# Side-chain requirements of a minibinder against an acyl carrier protein

The starting design was a 72-residue, three-helix minibinder that sat with its first and third helices against an acyl carrier protein from Actinomycetes.

Target sequence: MAQTDQEILEGLAEIVNEETGVEAADVQPEKSFTDDLDIDSLSMMTIVVNAEEKFGVRIPDDEVKNLTTVGDAVKYIQNAQG

Starting binder sequence: SMSERERISFELALRIVNFARGYFFERYEASGGDPRLEAAARSAIEIARRLLMGEITPAEAVRMVRETHAAA

Backbone model:
Amino acid sequence: MAQTDQEILEGLAEIVNEETGVEAADVQPEKSFTDDLDIDSLSMMTIVVNAEEKFGVRIPDDEVKNLTTVGDAVKYIQNAQG
Amino acid sequence: SMSERERISFELALRIVNFARGYFFERYEASGGDPRLEAAARSAIEIARRLLMGEITPAEAVRMVRETHAAA
């Protein structure tokens, strides 16, 4: 069952907050994980894995580097669900 | 099934733990030998061992790596 972009964004924001302490309200589509939210690569891997489990998708390691912004991740997850 | 879900969670947890081991080691080298990062790398090795031996759950392994990262 596919979720909306907003539902995915909200879930991802919760994951980012739990893993890094970044405020969920700051986790917006235009934000870069590394440049804007200062998320390091280990935290990013943990976020990805938790997202895979929460949303029922797979994000291959070679795709993780392509998820530059939060919006990139939301789109990837939505497409992978669908 | 619950068994398949547990297998998936194990694989994902092992993926994080193995990545963490490499991450801590790379940062240890970059830091010129920071003992906190050395300890973090050793902890990741032990977490992987305990996960593989069934001594800890996938969720526990991920939590322990997260705590190790925060302390380093």

All structures and binding effects described here were computed, and none was measured.

Helix 1 supplied most of the interface. Its Leu12 and Ile16 lay against target Val49, while Phe19, Ala20, Tyr23 and Phe24 gathered around target Leu42, joined by His69 from helix 3. Polar contacts bordered this nonpolar core. Binder Tyr23 and His69 hydrogen-bonded to target Asp40, and binder Ser9 to target Glu53. Binder Arg15 formed salt bridges with target Glu52 and Asp61, as did binder Arg66 with target Glu19.

Each round applied one or two substitutions to the current lead, the best design so far, and compared the variant with it.

## The helix 1 face

In round 1, L12V was evaluated for its effect on binding, and the prediction was unfavorable. Valine still touched target Val49, and binder Arg15 gained contact with target Met45 while moving away from the like charge of target Arg58. The shorter, β-branched side chain may have filled the site less well or suited the helix less.

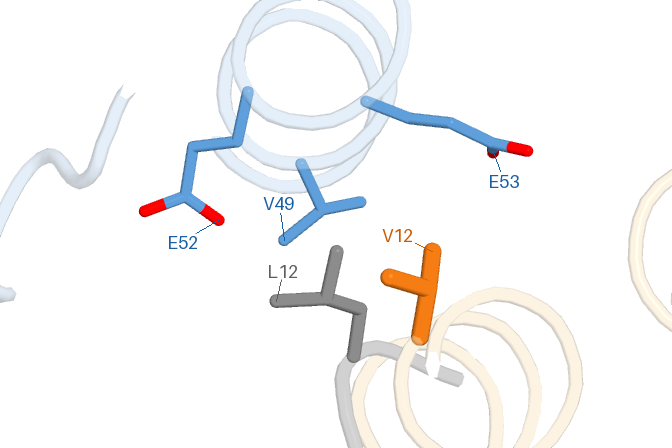
L12V beside target Val49, Glu52 and Glu53, with the old side chain in gray, the new one in orange and target residues in blue. Dashes in these pictures mark polar contacts in a single prediction; the text follows the consensus of the predictions, so the two can differ.

The binder bearing F19A, in round 2, was predicted to engage the target less tightly than the current lead. The phenyl ring had spanned target Ser41, Leu42 and Met45, whereas alanine reached only Met45, probably burying less surface. Binder Arg66 also lost its hydrogen bond to the backbone of target Glu18.

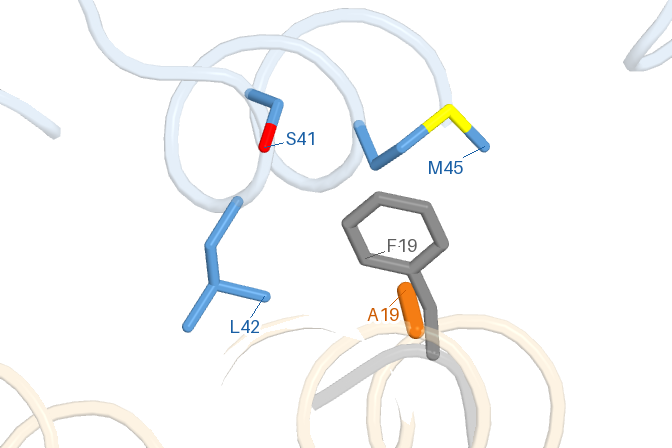
F19A with target Ser41, Leu42 and Met45.

## The polar rim and outlying positions

The I45D and R66K variant of round 3 probably bound more strongly, according to the prediction, and became the current lead. Lysine kept the salt bridge to target Glu19 but gave up arginine's packing there and its bond to the target Glu18 backbone. Binder Val65 came to rest on target Leu42, while binder position 45, on helix 2, made no lasting contact before or after. Neither substitution was tested alone, so the gain could not be assigned.

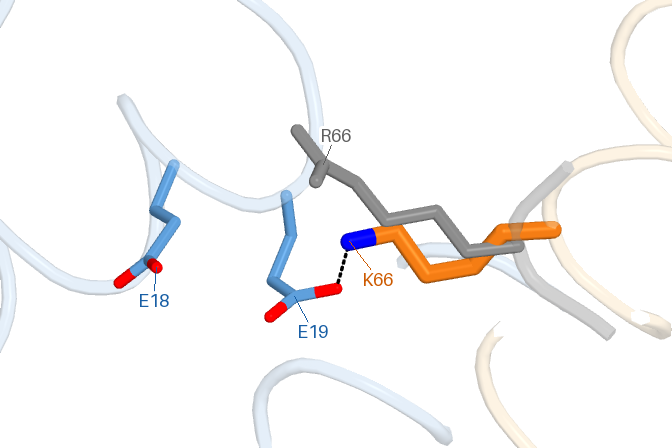
R66K with target Glu18 and Glu19.

What S9A and A41V produced in round 4 was weaker predicted binding. Binder Ser9 no longer held its initial hydrogen bond steadily in the current lead, and neither position had a stable target contact before or after substitution. The contacts therefore left this result unexplained.

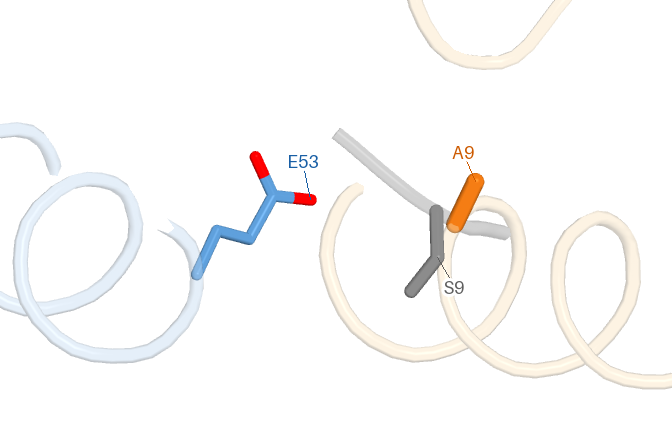
S9A with target Glu53.

Round 5 evaluated R27H, and the computed effect on binding was unfavorable. Binder Arg27 had only grazed target Ser41, and histidine made no persistent contact, a difference too small to offer a convincing explanation.

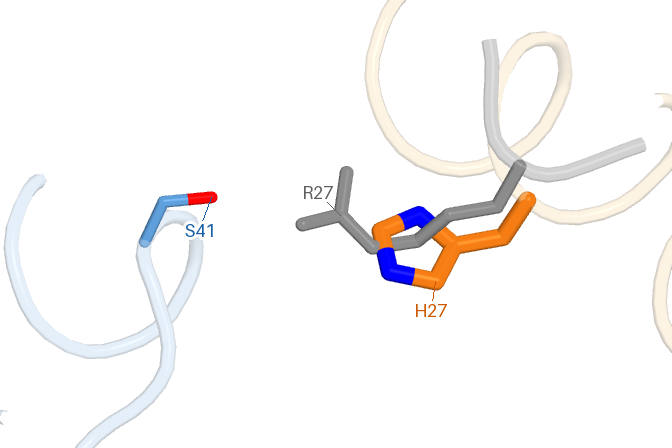
R27H with target Ser41.

With R5H and R15Y, in round 6, the binder was expected to engage the target far less tightly than the current lead, and it could not be placed reliably. Binder Arg5 had merely brushed target Glu53, but Arg15 had bridged target Glu52 and Asp61 and hydrogen-bonded to the backbone of target Ile59. Losing a cation between two carboxylates was the likelier cause, although the substitutions were not separated.

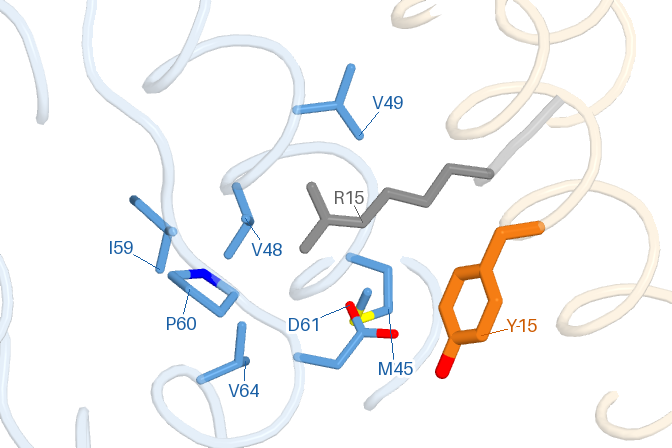
R15Y with target Met45, Val48, Val49, Ile59, Pro60, Asp61 and Val64.

The V62K variant of round 7 was predicted to bind more strongly and was carried forward. Valine had made no regular contact, whereas the longer lysine reached from helix 3 to hydrogen-bond with target Asn50 and form a salt bridge with target Glu53. This new link to the acidic rim plausibly explained the gain. Meanwhile, binder Lys66 traded its salt bridge with target Glu19 for a hydrogen bond to the target Glu18 backbone.

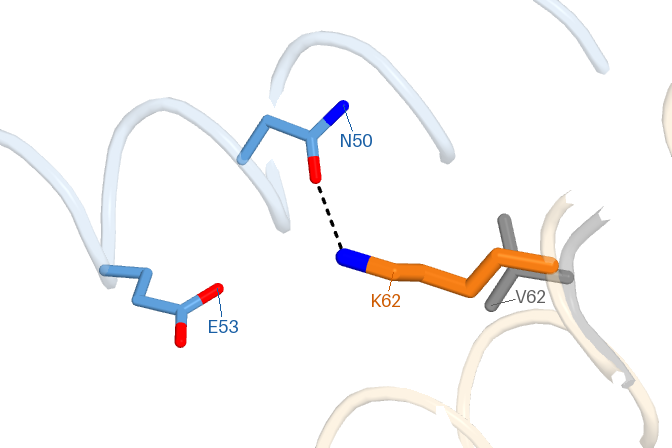
V62K with target Asn50 and Glu53.

## The central patch, from target Asp40 to Val49

In round 8, Y23R produced much weaker predicted binding, with no dependable bound arrangement. Binder Tyr23 had both donated a hydrogen bond to target Asp40 and covered target Leu42. Arginine can pair with aspartate in principle, but apparently could not replace a rigid ring carrying a well-placed hydroxyl.

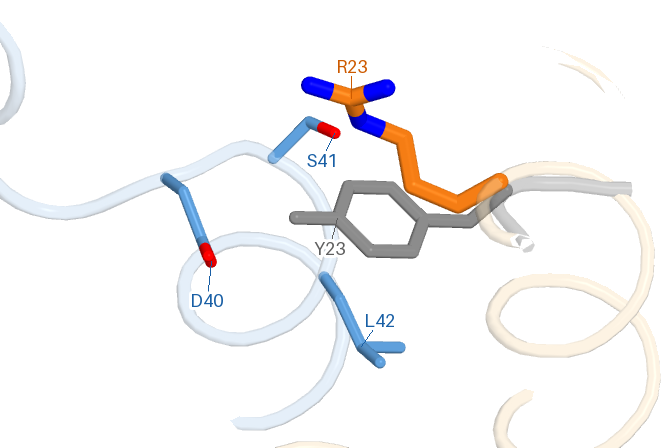
Y23R laid onto the earlier design's pose, with target Asp40, Ser41 and Leu42.

Y23K and K62I were evaluated together in round 9, and the prediction was strongly unfavorable. The variant could not be positioned with confidence. It lacked both the tyrosine that had met target Asp40 and Leu42 and the lysine that had met target Asn50 and Glu53, so either loss could have contributed.

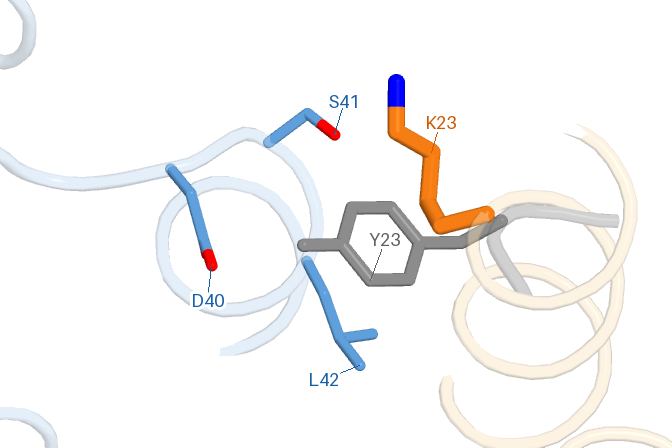
Y23K superimposed on the earlier design's pose, with target Asp40, Ser41 and Leu42.

The binder bearing I16N, in round 10, was modelled as engaging the target far less tightly than the current lead, and its placement was uncertain. Isoleucine had rested against target Thr46 and Val49. An amide buried on that largely nonpolar surface would presumably shed water without finding enough hydrogen-bond partners in return.

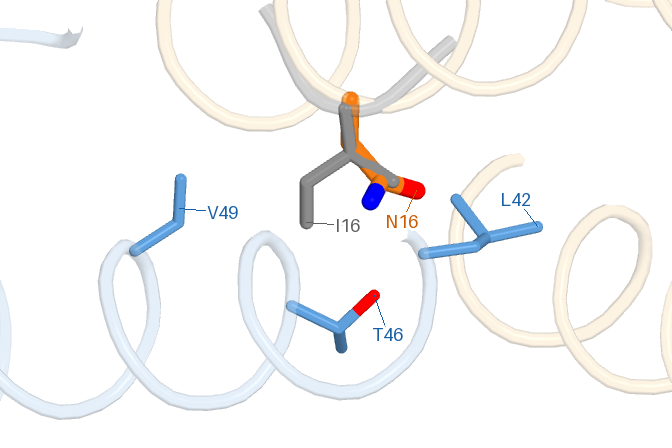
I16N laid onto the earlier design's pose, with target Leu42, Thr46 and Val49.

The Y23E variant of round 11 probably bound much less strongly, as computed, and gave no trustworthy complex. Glutamate removed the ring from target Leu42 and would have brought a negative charge near target Asp40. Since both charges fared badly here, loss of the tyrosine was a better common explanation than repulsion alone.

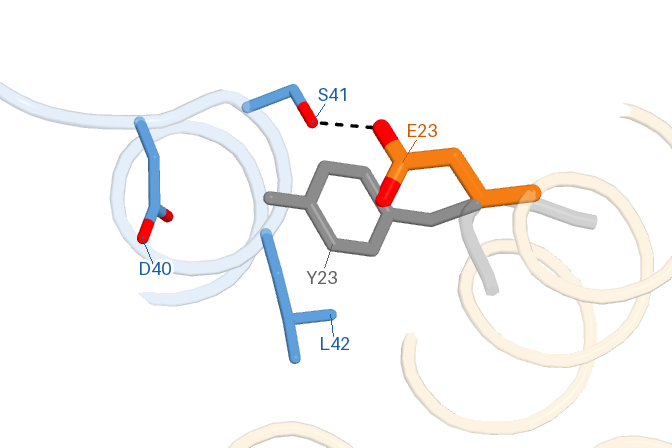
Y23E with target Asp40, Ser41 and Leu42.

What I16L produced in round 12 was tighter predicted binding, and this variant became the current lead. Leucine retained the contacts with target Thr46 and Val49 and added target Met45, while binder Leu12 gained packing against target Glu52. Moving the branch one carbon outward preserves size and hydrophobicity, so the benefit probably came from shape, perhaps helped by leucine's greater preference for helices.

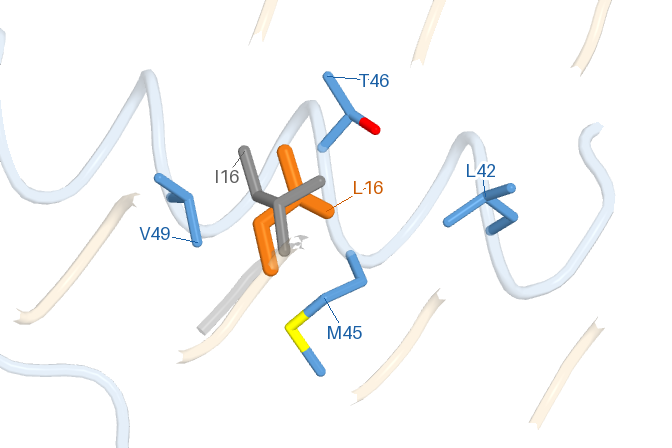
I16L with target Leu42, Met45, Thr46 and Val49.

## The site between target Val49, Glu52 and Glu53

Round 13 evaluated L12M, and the predicted effect was unfavorable. Methionine touched target Val49, Glu52 and Glu53 just as leucine had, so the contacts did not account for the difference. Its more flexible chain may have been costlier to hold in place.

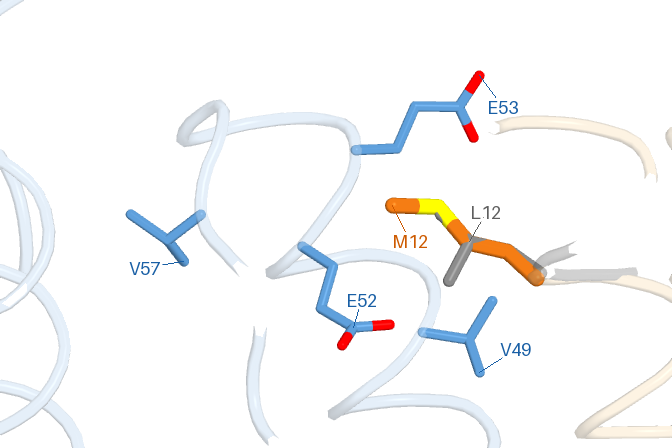
L12M with target Val49, Glu52, Glu53 and Val57.

In round 14, the binder bearing L12I was expected to hold the target less tightly than the current lead. Isoleucine kept target Val49 and Glu53 but lost Glu52. As with valine, branching next to the backbone seemed a poorer fit.

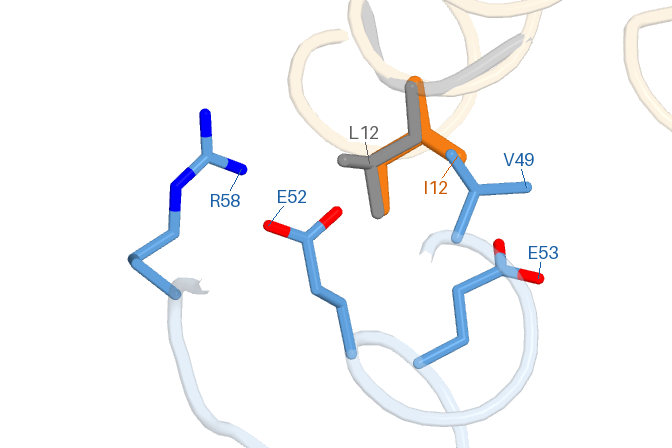
L12I with target Val49, Glu52, Glu53 and Arg58.

The L12F variant of round 15 was predicted to bind less strongly. The ring lay against target Glu52, Glu53 and Arg58 but left Val49, exchanging a nonpolar partner for charged surroundings. Together, the substitutions at binder position 12 suggested that the site favored leucine's particular shape over hydrophobic bulk in general.

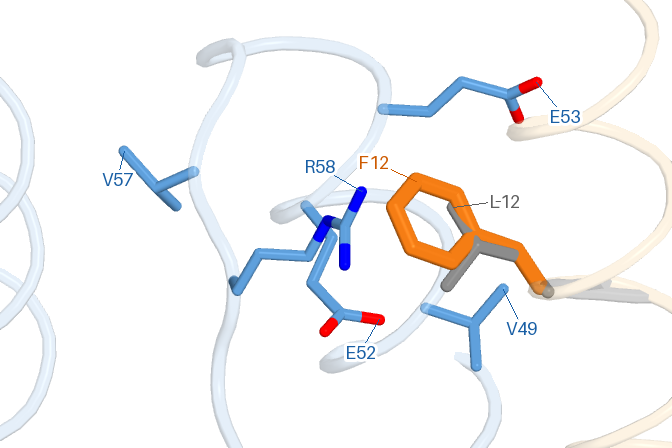
L12F with target Val49, Glu52, Glu53, Val57 and Arg58.

## Around target Ser41 and Leu42

In round 16, F24R produced far weaker computed binding. Phenylalanine had packed against target Leu42, which arginine scarcely reached. Binder Tyr23 also lost its hydrogen bond to target Asp40 and settled against target Ser41, suggesting that Phe24 both covered the leucine and helped to position its neighbor.

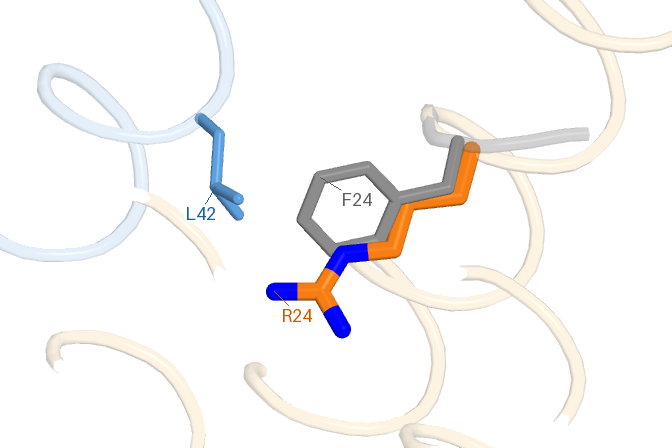
F24R with target Leu42.

R27H and E38R were evaluated together in round 17, and the prediction was neutral, so the current lead was retained. Histidine again lost the glancing contact with target Ser41, and binder position 38, on helix 2, had no steady partner on the target in either form. Because R27H alone had been unfavorable, E38R may have compensated, but the lead had changed in the meantime and the contacts offered no mechanism.

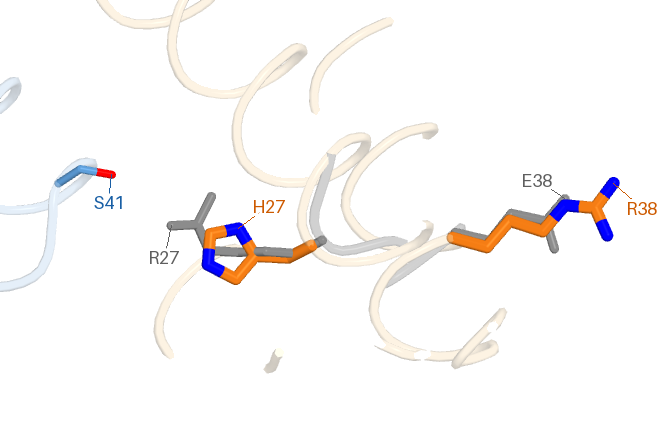
The R27H and E38R variant with target Ser41.

The binder bearing F19W, in round 18, was predicted to engage the target less tightly than the current lead. Tryptophan kept target Leu42 and Met45 but lost Ser41. With both a smaller and a larger side chain disfavored, phenylalanine appeared well matched to the available space.

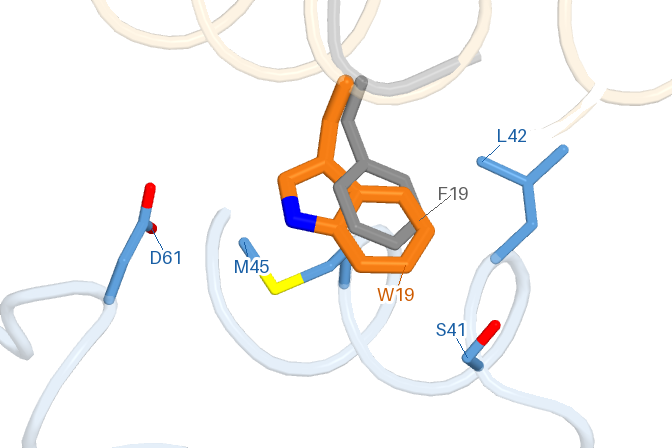
F19W with target Ser41, Leu42, Met45 and Asp61.

## The interface as a whole

The best design was the lead from round 12, carrying I16L, I45D, V62K and R66K. It was predicted to bind far better than the starting design, and its interface was modelled with confidence.

Final binder sequence: SMSERERISFELALRLVNFARGYFFERYEASGGDPRLEAAARSADEIARRLLMGEITPAEAKRMVKETHAAA

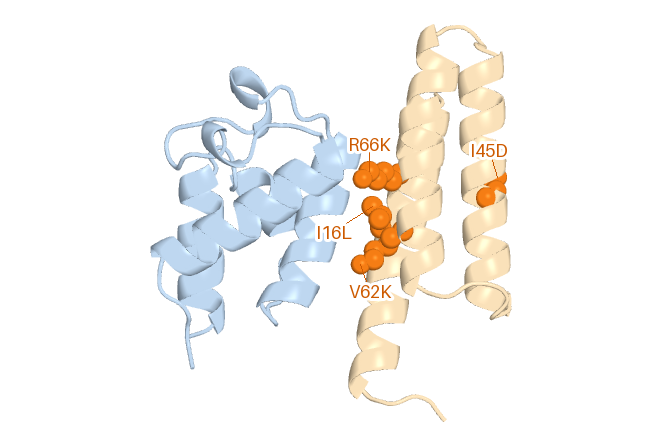
The final complex, with the target in pale blue, the binder in pale orange and side chains that differ from the start as orange spheres.

The predictions favored a closely fitted nonpolar face over target Leu42, Met45, Thr46 and Val49. On the binder, this meant leucine at positions 12 and 16, phenylalanine at 19 and 24, and tyrosine at 23, whose hydroxyl also reached target Asp40. Binder Ala20, Val65 and His69 completed the enclosure of target Leu42 but were never varied.

Around that core, the predictions favored long, positive side chains facing the acidic rim: binder Arg15 toward target Glu52 and Asp61, and binder Lys62 toward target Asn50 and Glu53. The evidence was most direct for Lys62, since Arg15, like Asp45 and Lys66, was tested only in paired substitutions.

The changes to avoid most, on these predictions, were charged residues in place of binder Tyr23 or Phe24, a polar residue at 16, and probably the removal of Arg15. Smaller penalties followed changes in size or shape at binder positions 12 and 19, even when the replacement remained hydrophobic.